A histidine sits in a short loop of this target, a DUF6928 family protein from Streptomyces, with a glycine and two acidic residues just before it and a pair of leucines just after. Its ring can both make hydrogen bonds and nestle against greasy side chains, and it faces the nanobody we are about to edit. All structures and binding outcomes here come from computation, and none is measured.

Target sequence: MGAKTALLMYADGAIPGLLRHAGPPDPERTSALVRRSYPHTEIEPCQDSNLSRGIYPPGGRAYAGSWPGLDVLTDRRLMTDTPSHLPEHLVSAGAGRRLVLHAMHSVVDWLASAVWEDGHLLRSLRPVPRQGRDREHRQPDAATVRLLGFCFRDGAIPPHSL

Starting nanobody: QVQLVESGGGLVQAGGTLKLSCAASGSISSIDLMAWYRQAPGKQRELVASIISDGSTKYADSVKGRFTISKDNAENTLYLRMNSLKPEDTAVYYCKALIFSRGDYSDYWGQGTQVTVSS

Backbone model:
């Protein structure tokens, strides 16, 4: 089964280090992240997950986690070959921070497919596997990164892909 | 390795003007973004303004219409012109640069310059 990734991260620093030191996500911060990411959608808590199992969620579901300096959101609708079309409310929520969209297929296990800083799109690239070097740096085990689960209610699907 | 040195801070009366400078030196071949941040005592550091290589700019709502960011590429110097200063603008102002190298970004920060706006 090929792996798919639909991951958006807001960060104040180096993402691998922030993920490696992430404890349980803060429930209040995580709820705030979800509310601003889905401002017109009725959502409710559902089964939690982790970054490994939840990195490409089923339809009707998102996973999220928020920590000091790091926000993580997964939603299958984030899997796009056109990162510049990411909804403006998601980009503008990253003002003053780094925003990383990571769309990964089975052969990719590194690097952002798009990076914004302070709402500026700096780079947009197709994910390319990096062998050896990134694995020599200690990478976080995605299964240890807990994410809270959120389910969309009937008729709550956003008017666009997101 | 990049070094950022801020200057131009000082004491000014409310309604006044200051111009901050940030001189960049070292291995500066690929600076994708430069920005000004500020931090007041007891508060978190916040973005003031940023500029990218194509000249596009962004501003915090609290400074829009009063502050102007610009960059002199020939001198590798970032500027912040601050007009209509308010006591709320009192903070240490920091310069930041993002440099892309080997598939990743490195953040560089200056030491900061104090701006004090008296009423």
């Amino acid at each position: 089964m090929g792996a798919k990734t639909a991951l958006l991260m807001y960060a104040d620093g180096a993402i691998p280090g922030l993920l490696r030191h992430a404890g349980p996500p803060d429930p209040e911060r995580t709820s705030a992240l979800v509310r601003r990411s889905y401002p017109h959608t009725e959502i409710e808590p559902c089964q939690d997950s982790n970054l490994s199992r939840g990195i490409y969620p089923p339809g009707g579901r998102a996973y999220a986690g928020s920590w000091p300096g790091l926000d993580v959101l997964t939603d299958r609708r984030l899997m796009t070959d056109t990162p510049s079309h990411l909804p403006e409310h998601l980009v503008s929520a990253g003002a003053g921070r780094r925003l990383v969209l990571h769309a990964m297929h089975s052969v990719v296990d590194w690097l952002a497919s798009a990076v914004w800083e302070d709402g500026h799109l700096l780079r947009s690239l197709r994910p390319v596997p990096r062998q050896g070097r990134d694995r020599e740096h200690r990478q976080p085990d995605a299964a240890t990164v807990r994410l809270l689960g959120f389910c969309f209610r009937d008729g709550a699907i956003p008017p666009h892909s997101l | 390795q990049v070094q950022l040195v801020e200057s131009g801070g000082g004491l000014v009366q409310a309604g006044g003007t200051l111009k901050l400078s940030c001189a960049a030196s070292g291995s500066i071949s690929s600076i994708d973004l430069m920005a000004w941040y500020r931090q007041a005592p007891g508060k978190q550091r916040e973005l003031v303004a940023s500029i990218i290589s194509d000249g596009s700019t962004k501003y915090a709502d609290s400074v829009k219409g009063r502050f102007t960011i610009s960059k002199d590429n020939a001198e590798n110097t970032l500027y912040l012109r601050m007009n209509s200063l308010k006591p709320e603008d009192t903070a240490v102002y920091y310069c930041k640069a993002l440099i892309f190298s080997r598939g990743d970004y490195s953040d560089y920060w200056g030491q900061g310059t104090q701006v004090t706006v008296s009423s």

Positions count straight along each chain, without an antibody numbering scheme. The histidine is the target's H120, and it meets the binder's CDR2, while CDR1 and CDR3 reach the target's E117, L122 and R123. Each variant makes substitutions in the parent, meaning the best binder so far, and is compared with it.

## Asparagine at 58

With K to N at position 58, in CDR2, the binder is predicted to roughly match the parent. The lysine lies along the target's D118, G119 and H120. Asparagine gives up G119 but hydrogen bonds to H120 and the backbone of D118, apparently an even trade. The lysine stays.

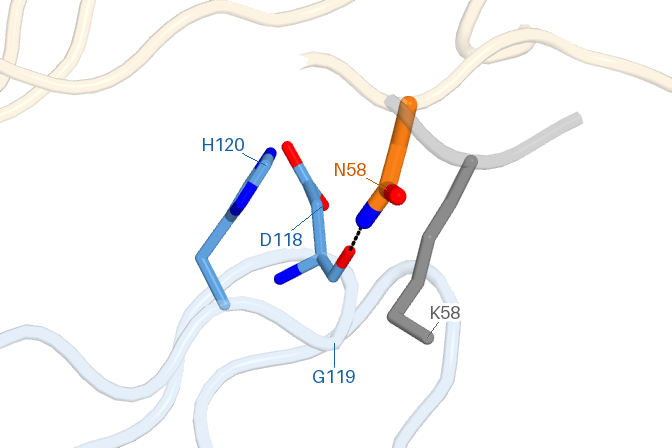
K to N at position 58, with the old side chain in gray, the new one in orange and the target's D118, G119 and H120 in blue. Dashes in these pictures mark polar contacts in a single prediction; the text counts only contacts that most of the models share.

## Arginine at 50

After S to R at position 50, also in CDR2, the model expects a loss in affinity. The small serine hydrogen bonds to the target's H120, whereas the arginine variant cannot be placed with confidence. Despite the acidic residues nearby, there may be too little room for so long a side chain. The serine stays.

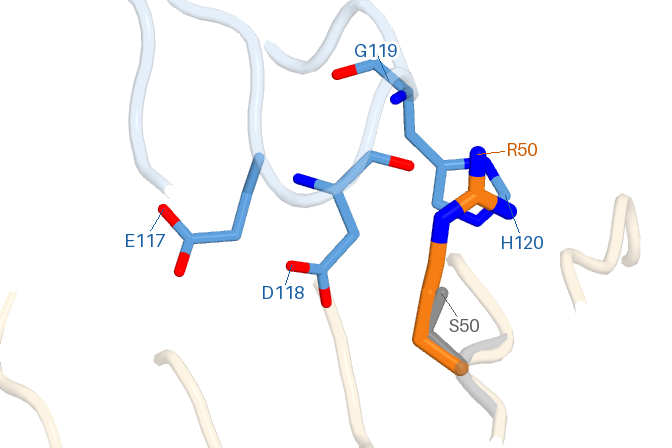
S to R at position 50, overlaid on the parent's pose beside the target's E117 through H120.

## Phenylalanine at 33

As long as L to F at position 33 is included, the binder is predicted to outbind the parent by a wide margin. In CDR1, leucine touches the target's E117 and L122. Phenylalanine keeps both and adds D118 and H120, so its broad ring probably fills the space against this loop better. The target's D118 also trades a hydrogen bond with the binder's Y37 for one with S50. This variant becomes the parent.

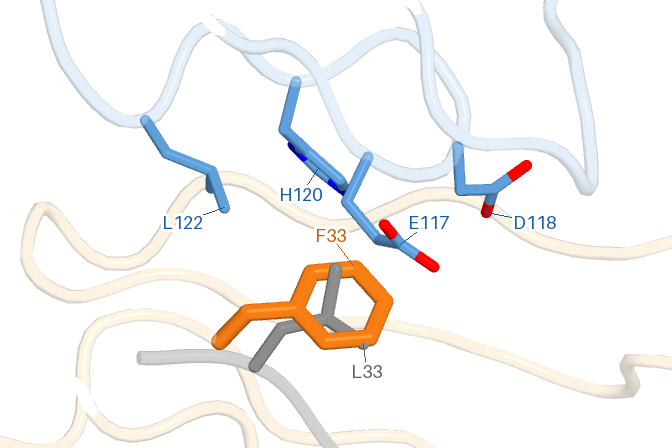
L to F at position 33, with the target's E117, D118, H120 and L122.

## Tyrosine at 58

The binder with K to Y at position 58 is a much weaker predicted hit than the parent. Lysine now rests against the target's G119 and H120, and with tyrosine no reliable pose emerges. A bulky, rigid ring may not fit where lysine and asparagine do. The parent is unchanged.

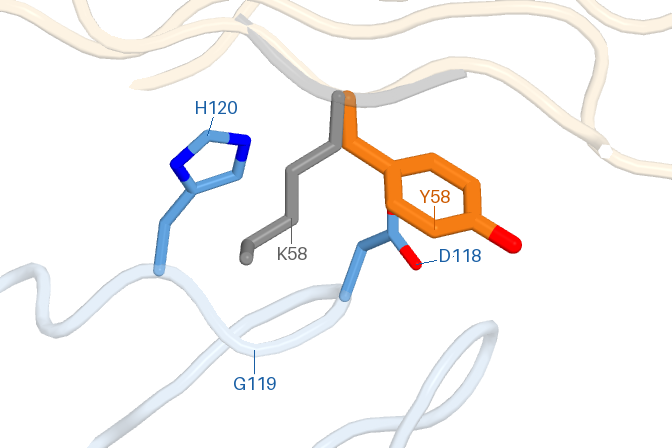
K to Y at position 58, overlaid on the parent's pose near the target's D118, G119 and H120.

## Leucine at 107

With D to L at position 107, in CDR3, the binder falls far below the parent in predicted affinity. The aspartate forms a salt bridge with the target's R98. Leucine is similar in size but uncharged, and the model no longer settles on a pose, which suggests that the charge pair helps anchor CDR3. The aspartate stays.

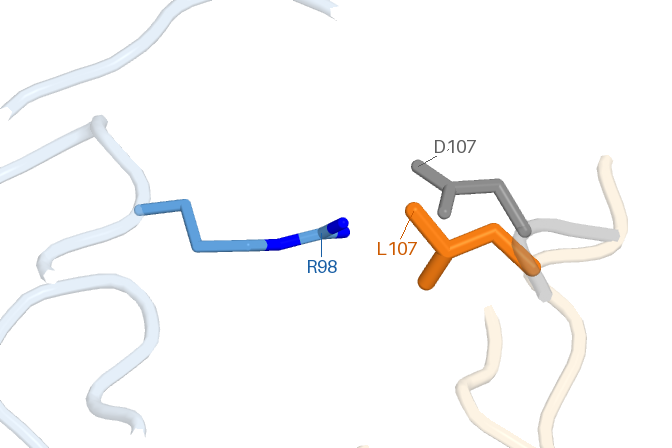
D to L at position 107, overlaid on the parent's pose next to the target's R98.

## Methionine at 33

After F to M at position 33, the binder shows a large loss in computed affinity. The ring that spans the target's E117, D118, H120 and L122 gives way to a flexible chain, and the placement becomes uncertain. Hydrophobicity alone seems insufficient here, and a flat, rigid shape probably matters. F33 stays.

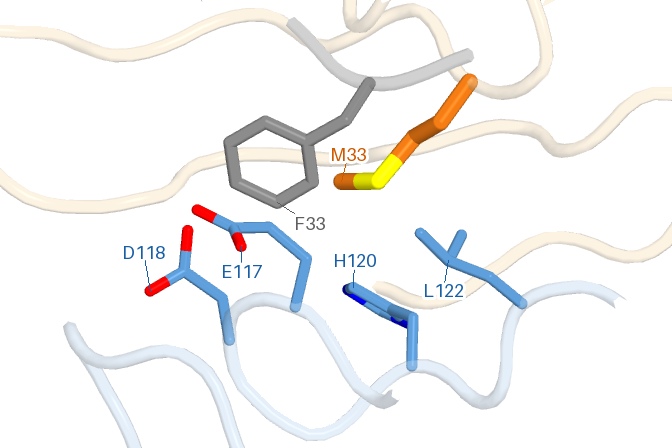
F to M at position 33, with the target's E117, D118, H120 and L122.

## Phenylalanine at 56, isoleucine at 57

With S to F at position 56 and T to I at position 57 included, the binder is expected to underperform the parent. Both CDR2 positions only graze the target's H120, before and after, so the added hydrophobic bulk finds little to cover. The binder's K58 loses touch with the target's G119 and gains a hydrogen bond to the backbone of D118. These shifts don't clearly explain the loss, and neither substitution is kept.

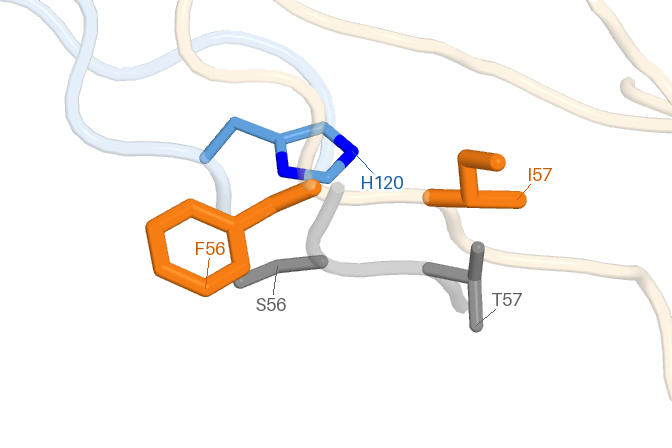
S to F at position 56 and T to I at position 57, with the target's H120.

## Proline at 98

The binder with L to P at position 98, in CDR3, is a stronger predicted hit than the parent. Both side chains sit against the target's E117, so the differences lie elsewhere. The binder's Y105 gains a hydrogen bond to E117 and contact with the target's R98, and its S50 settles against D118.

In exchange, the binder's D32 and F100 lose their salt bridge and packing, respectively, with the target's R123, and its K96 loses a salt bridge with E117. Proline restricts the backbone and may hold CDR3 in a shape that is worth those losses. This variant becomes the parent.

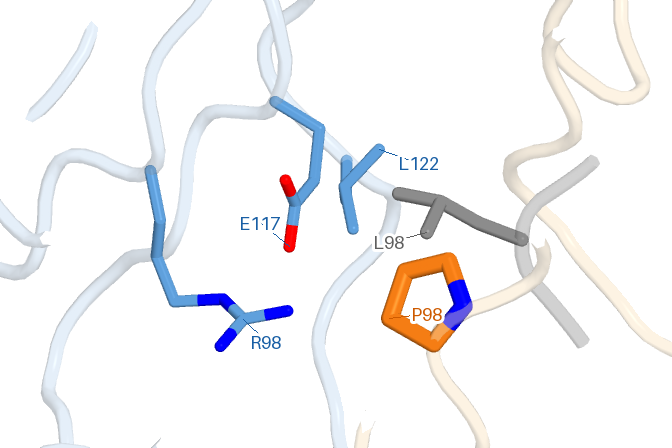
L to P at position 98, with the target's R98, E117 and L122.

## Leucine at 52

With I to L at position 52, in CDR2, the binder is predicted to underperform the parent. Isoleucine leans on the target's H120, and leucine does so while also reaching L122. The contacts don't account for the drop, though isoleucine's branching near the backbone may fit better. I52 stays.

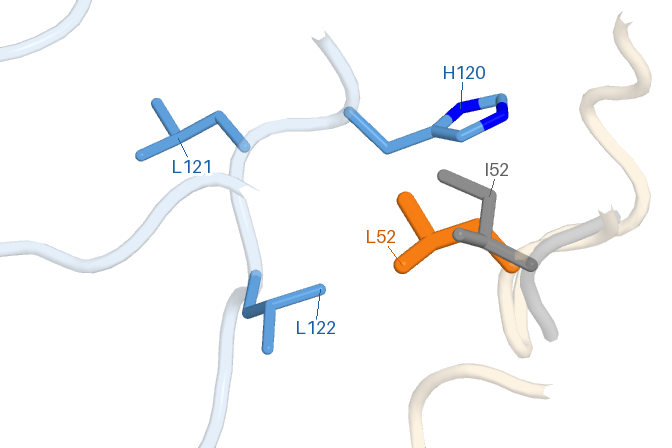
I to L at position 52, with the target's H120, L121 and L122.

## Tyrosine at 57, valine at 100

After T to Y at position 57 and F to V at position 100, modelled affinity falls. Position 57 still just brushes the target's H120. In CDR3, phenylalanine covers the target's L125 and P127, while the smaller valine scarcely reaches L125, and the binder's Y105 stops packing against E117. Lost hydrophobic contact is a plausible cause, but this variant cannot separate the substitutions. Both are dropped.

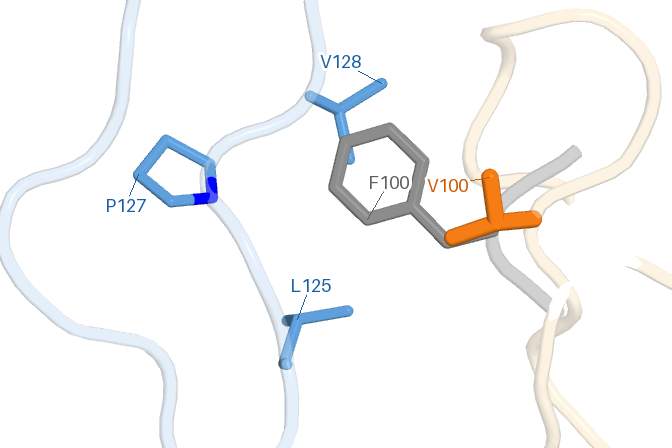
F to V at position 100, with the target's L125, P127 and V128.

## Asparagine at 50, leucine at 100

With S to N at position 50 and F to L at position 100 included, the binder is expected to trail the parent by a long way. Serine by now hydrogen bonds to both D118 and H120 of the target, and phenylalanine covers L125 and P127. The variant has no dependable pose. Crowding at 50, reduced coverage at 100 or both could be responsible, and the parent stands.

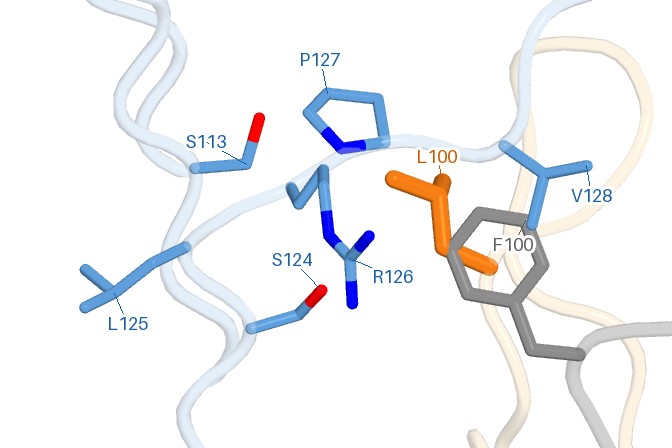
F to L at position 100, with the target's S113 and S124 through V128.

## Histidine at 57, methionine at 58

The binder with T to H at position 57 and K to M at position 58 is a far weaker predicted hit, and its placement is uncertain. Threonine has little contact to lose, but lysine runs along the target's D118, G119 and H120. Methionine has similar reach without a polar tip, which may matter beside an aspartate, though the new histidine could also be responsible. Neither is kept.

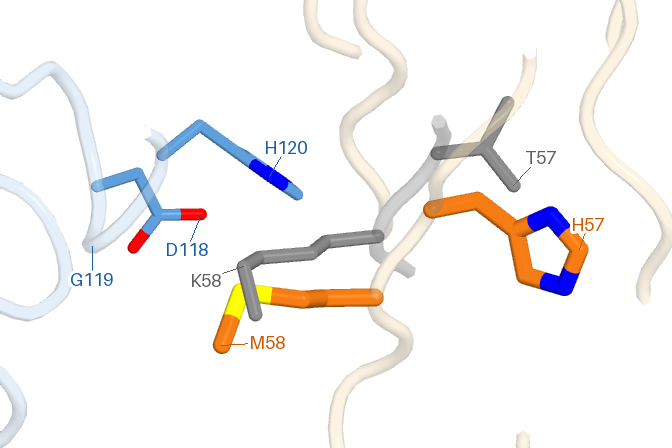
T to H at position 57 and K to M at position 58, with the target's D118, G119 and H120.

## Glutamate at 50, valine at 52

With S to E at position 50 and I to V at position 52, the binder is predicted to fall far short of the parent. Both original residues contact the target's H120, and the model cannot confidently dock the variant. Glutamate would bring negative charge close to the target's D118, while valine offers H120 less surface. Either could hurt, and both are dropped.

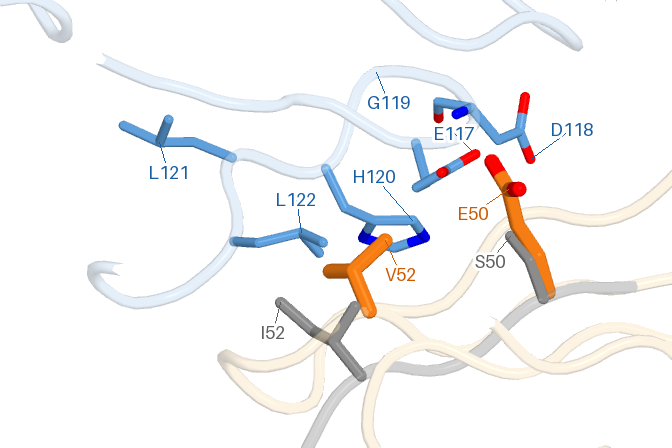
S to E at position 50 and I to V at position 52, overlaid on the parent's pose beside the target's E117 through L122.

## Phenylalanine at 105

After Y to F at position 105, in CDR3, the binder shows a large loss in predicted affinity. Only a hydroxyl is removed. The ring still meets the target's R98 and V115, but the hydrogen bond and packing with E117 disappear. Elsewhere, the binder's K58 loses the target's D118, and its Y37 gains a hydrogen bond to the backbone of the target's G96. The hydroxyl's bond to E117 appears to be an important anchor, and Y105 stays.

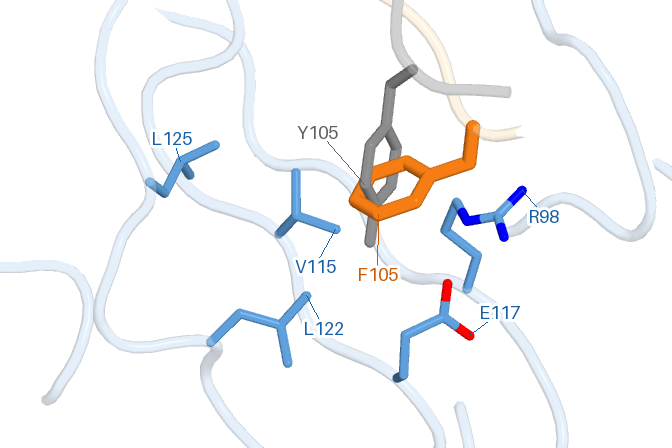
Y to F at position 105, with the target's R98, V115, E117, L122 and L125.

## Tyrosine at 57

As long as T to Y at position 57 is the only substitution, the binder is expected to track the parent closely. Either side chain only skims the target's H120, so the threonine stays. This also points to valine at 100 as the likely cost in the earlier pairing.

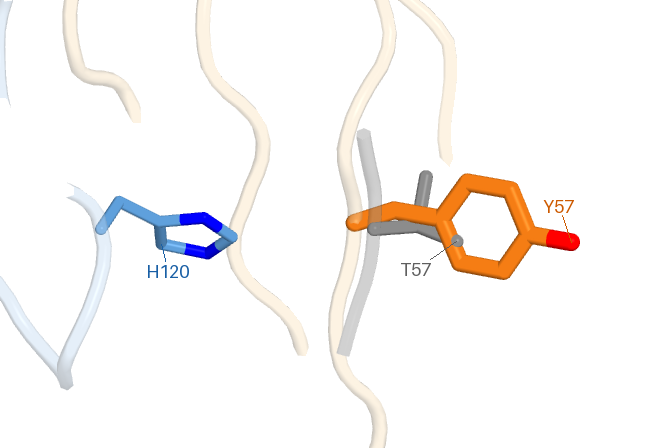
T to Y at position 57, with the target's H120.

## Glutamate at 32, valine at 100

The binder with D to E at position 32 and F to V at position 100 is a stronger predicted hit than the parent. In CDR1, aspartate hardly reaches the target's L122 and R123. Glutamate, one carbon longer, lies against L122 and S124 and hydrogen bonds to the S124 side chain and the backbone of R123 and S124.

Valine now meets the target's P129 in place of L125 and P127, and the binder's Y105 loses its packing against E117 but keeps the hydrogen bond. Valine's effect may depend on its neighbours, and glutamate is never tested alone, so the gain belongs to the pair. This variant becomes the parent.

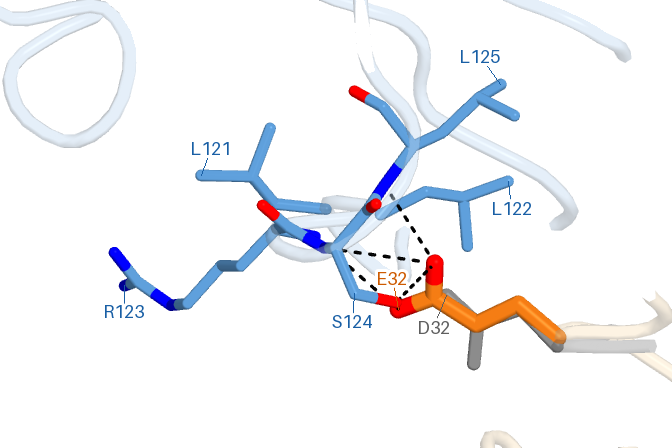
D to E at position 32, with the target's L121 through L125.

## Isoleucine at 33, tyrosine at 58

With F to I at position 33 and K to Y at position 58, the binder is predicted to do much worse than the parent, and no convincing pose is found. Both original residues contact the target's D118 and H120. The result echoes the earlier losses from removing the ring at 33 and adding one at 58, though their shares here are unknown. Neither is kept.

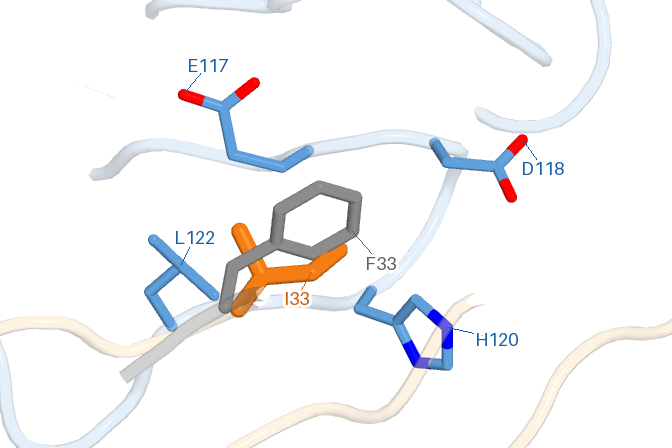
F to I at position 33, overlaid on the parent's pose near the target's E117, D118, H120 and L122.

## What this target wants

The best design carries E32, F33, P98 and V100. It is predicted to bind far better than the starting nanobody, with moderate confidence in the modelled interface.

Final sequence: QVQLVESGGGLVQAGGTLKLSCAASGSISSIEFMAWYRQAPGKQRELVASIISDGSTKYADSVKGRFTISKDNAENTLYLRMNSLKPEDTAVYYCKAPIVSRGDYSDYWGQGTQVTVSS

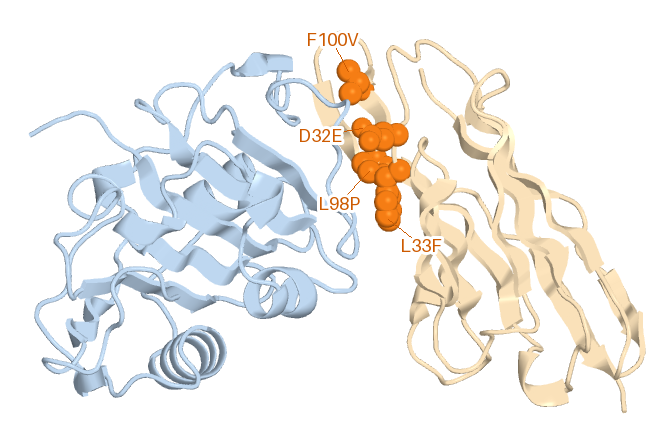
The final complex, with the target in pale blue, the binder in pale orange and the side chains that differ from the start as orange spheres.

Around the target's E117 to L122, the predictions favor an aromatic ring at binder position 33, a small serine at 50 bonding to D118 and H120, and isoleucine at 52 against H120. Position 58 suits a slender, polar side chain, with lysine retained and asparagine comparable when tested.

In CDR3, they favor proline at 98, a tyrosine at 105 whose hydroxyl can reach the target's E117, and aspartate at 107 to pair with the target's R98. Glutamate at 32, bonding to the target's R123 and S124, is favored together with valine at 100 against P129.

The predictions argue against replacing the ring at 33, enlarging 50, putting tyrosine at 58, or removing the hydroxyl at 105 or the charge at 107. Extra bulk at 56 and 57, which hardly reach the target, brings no predicted benefit.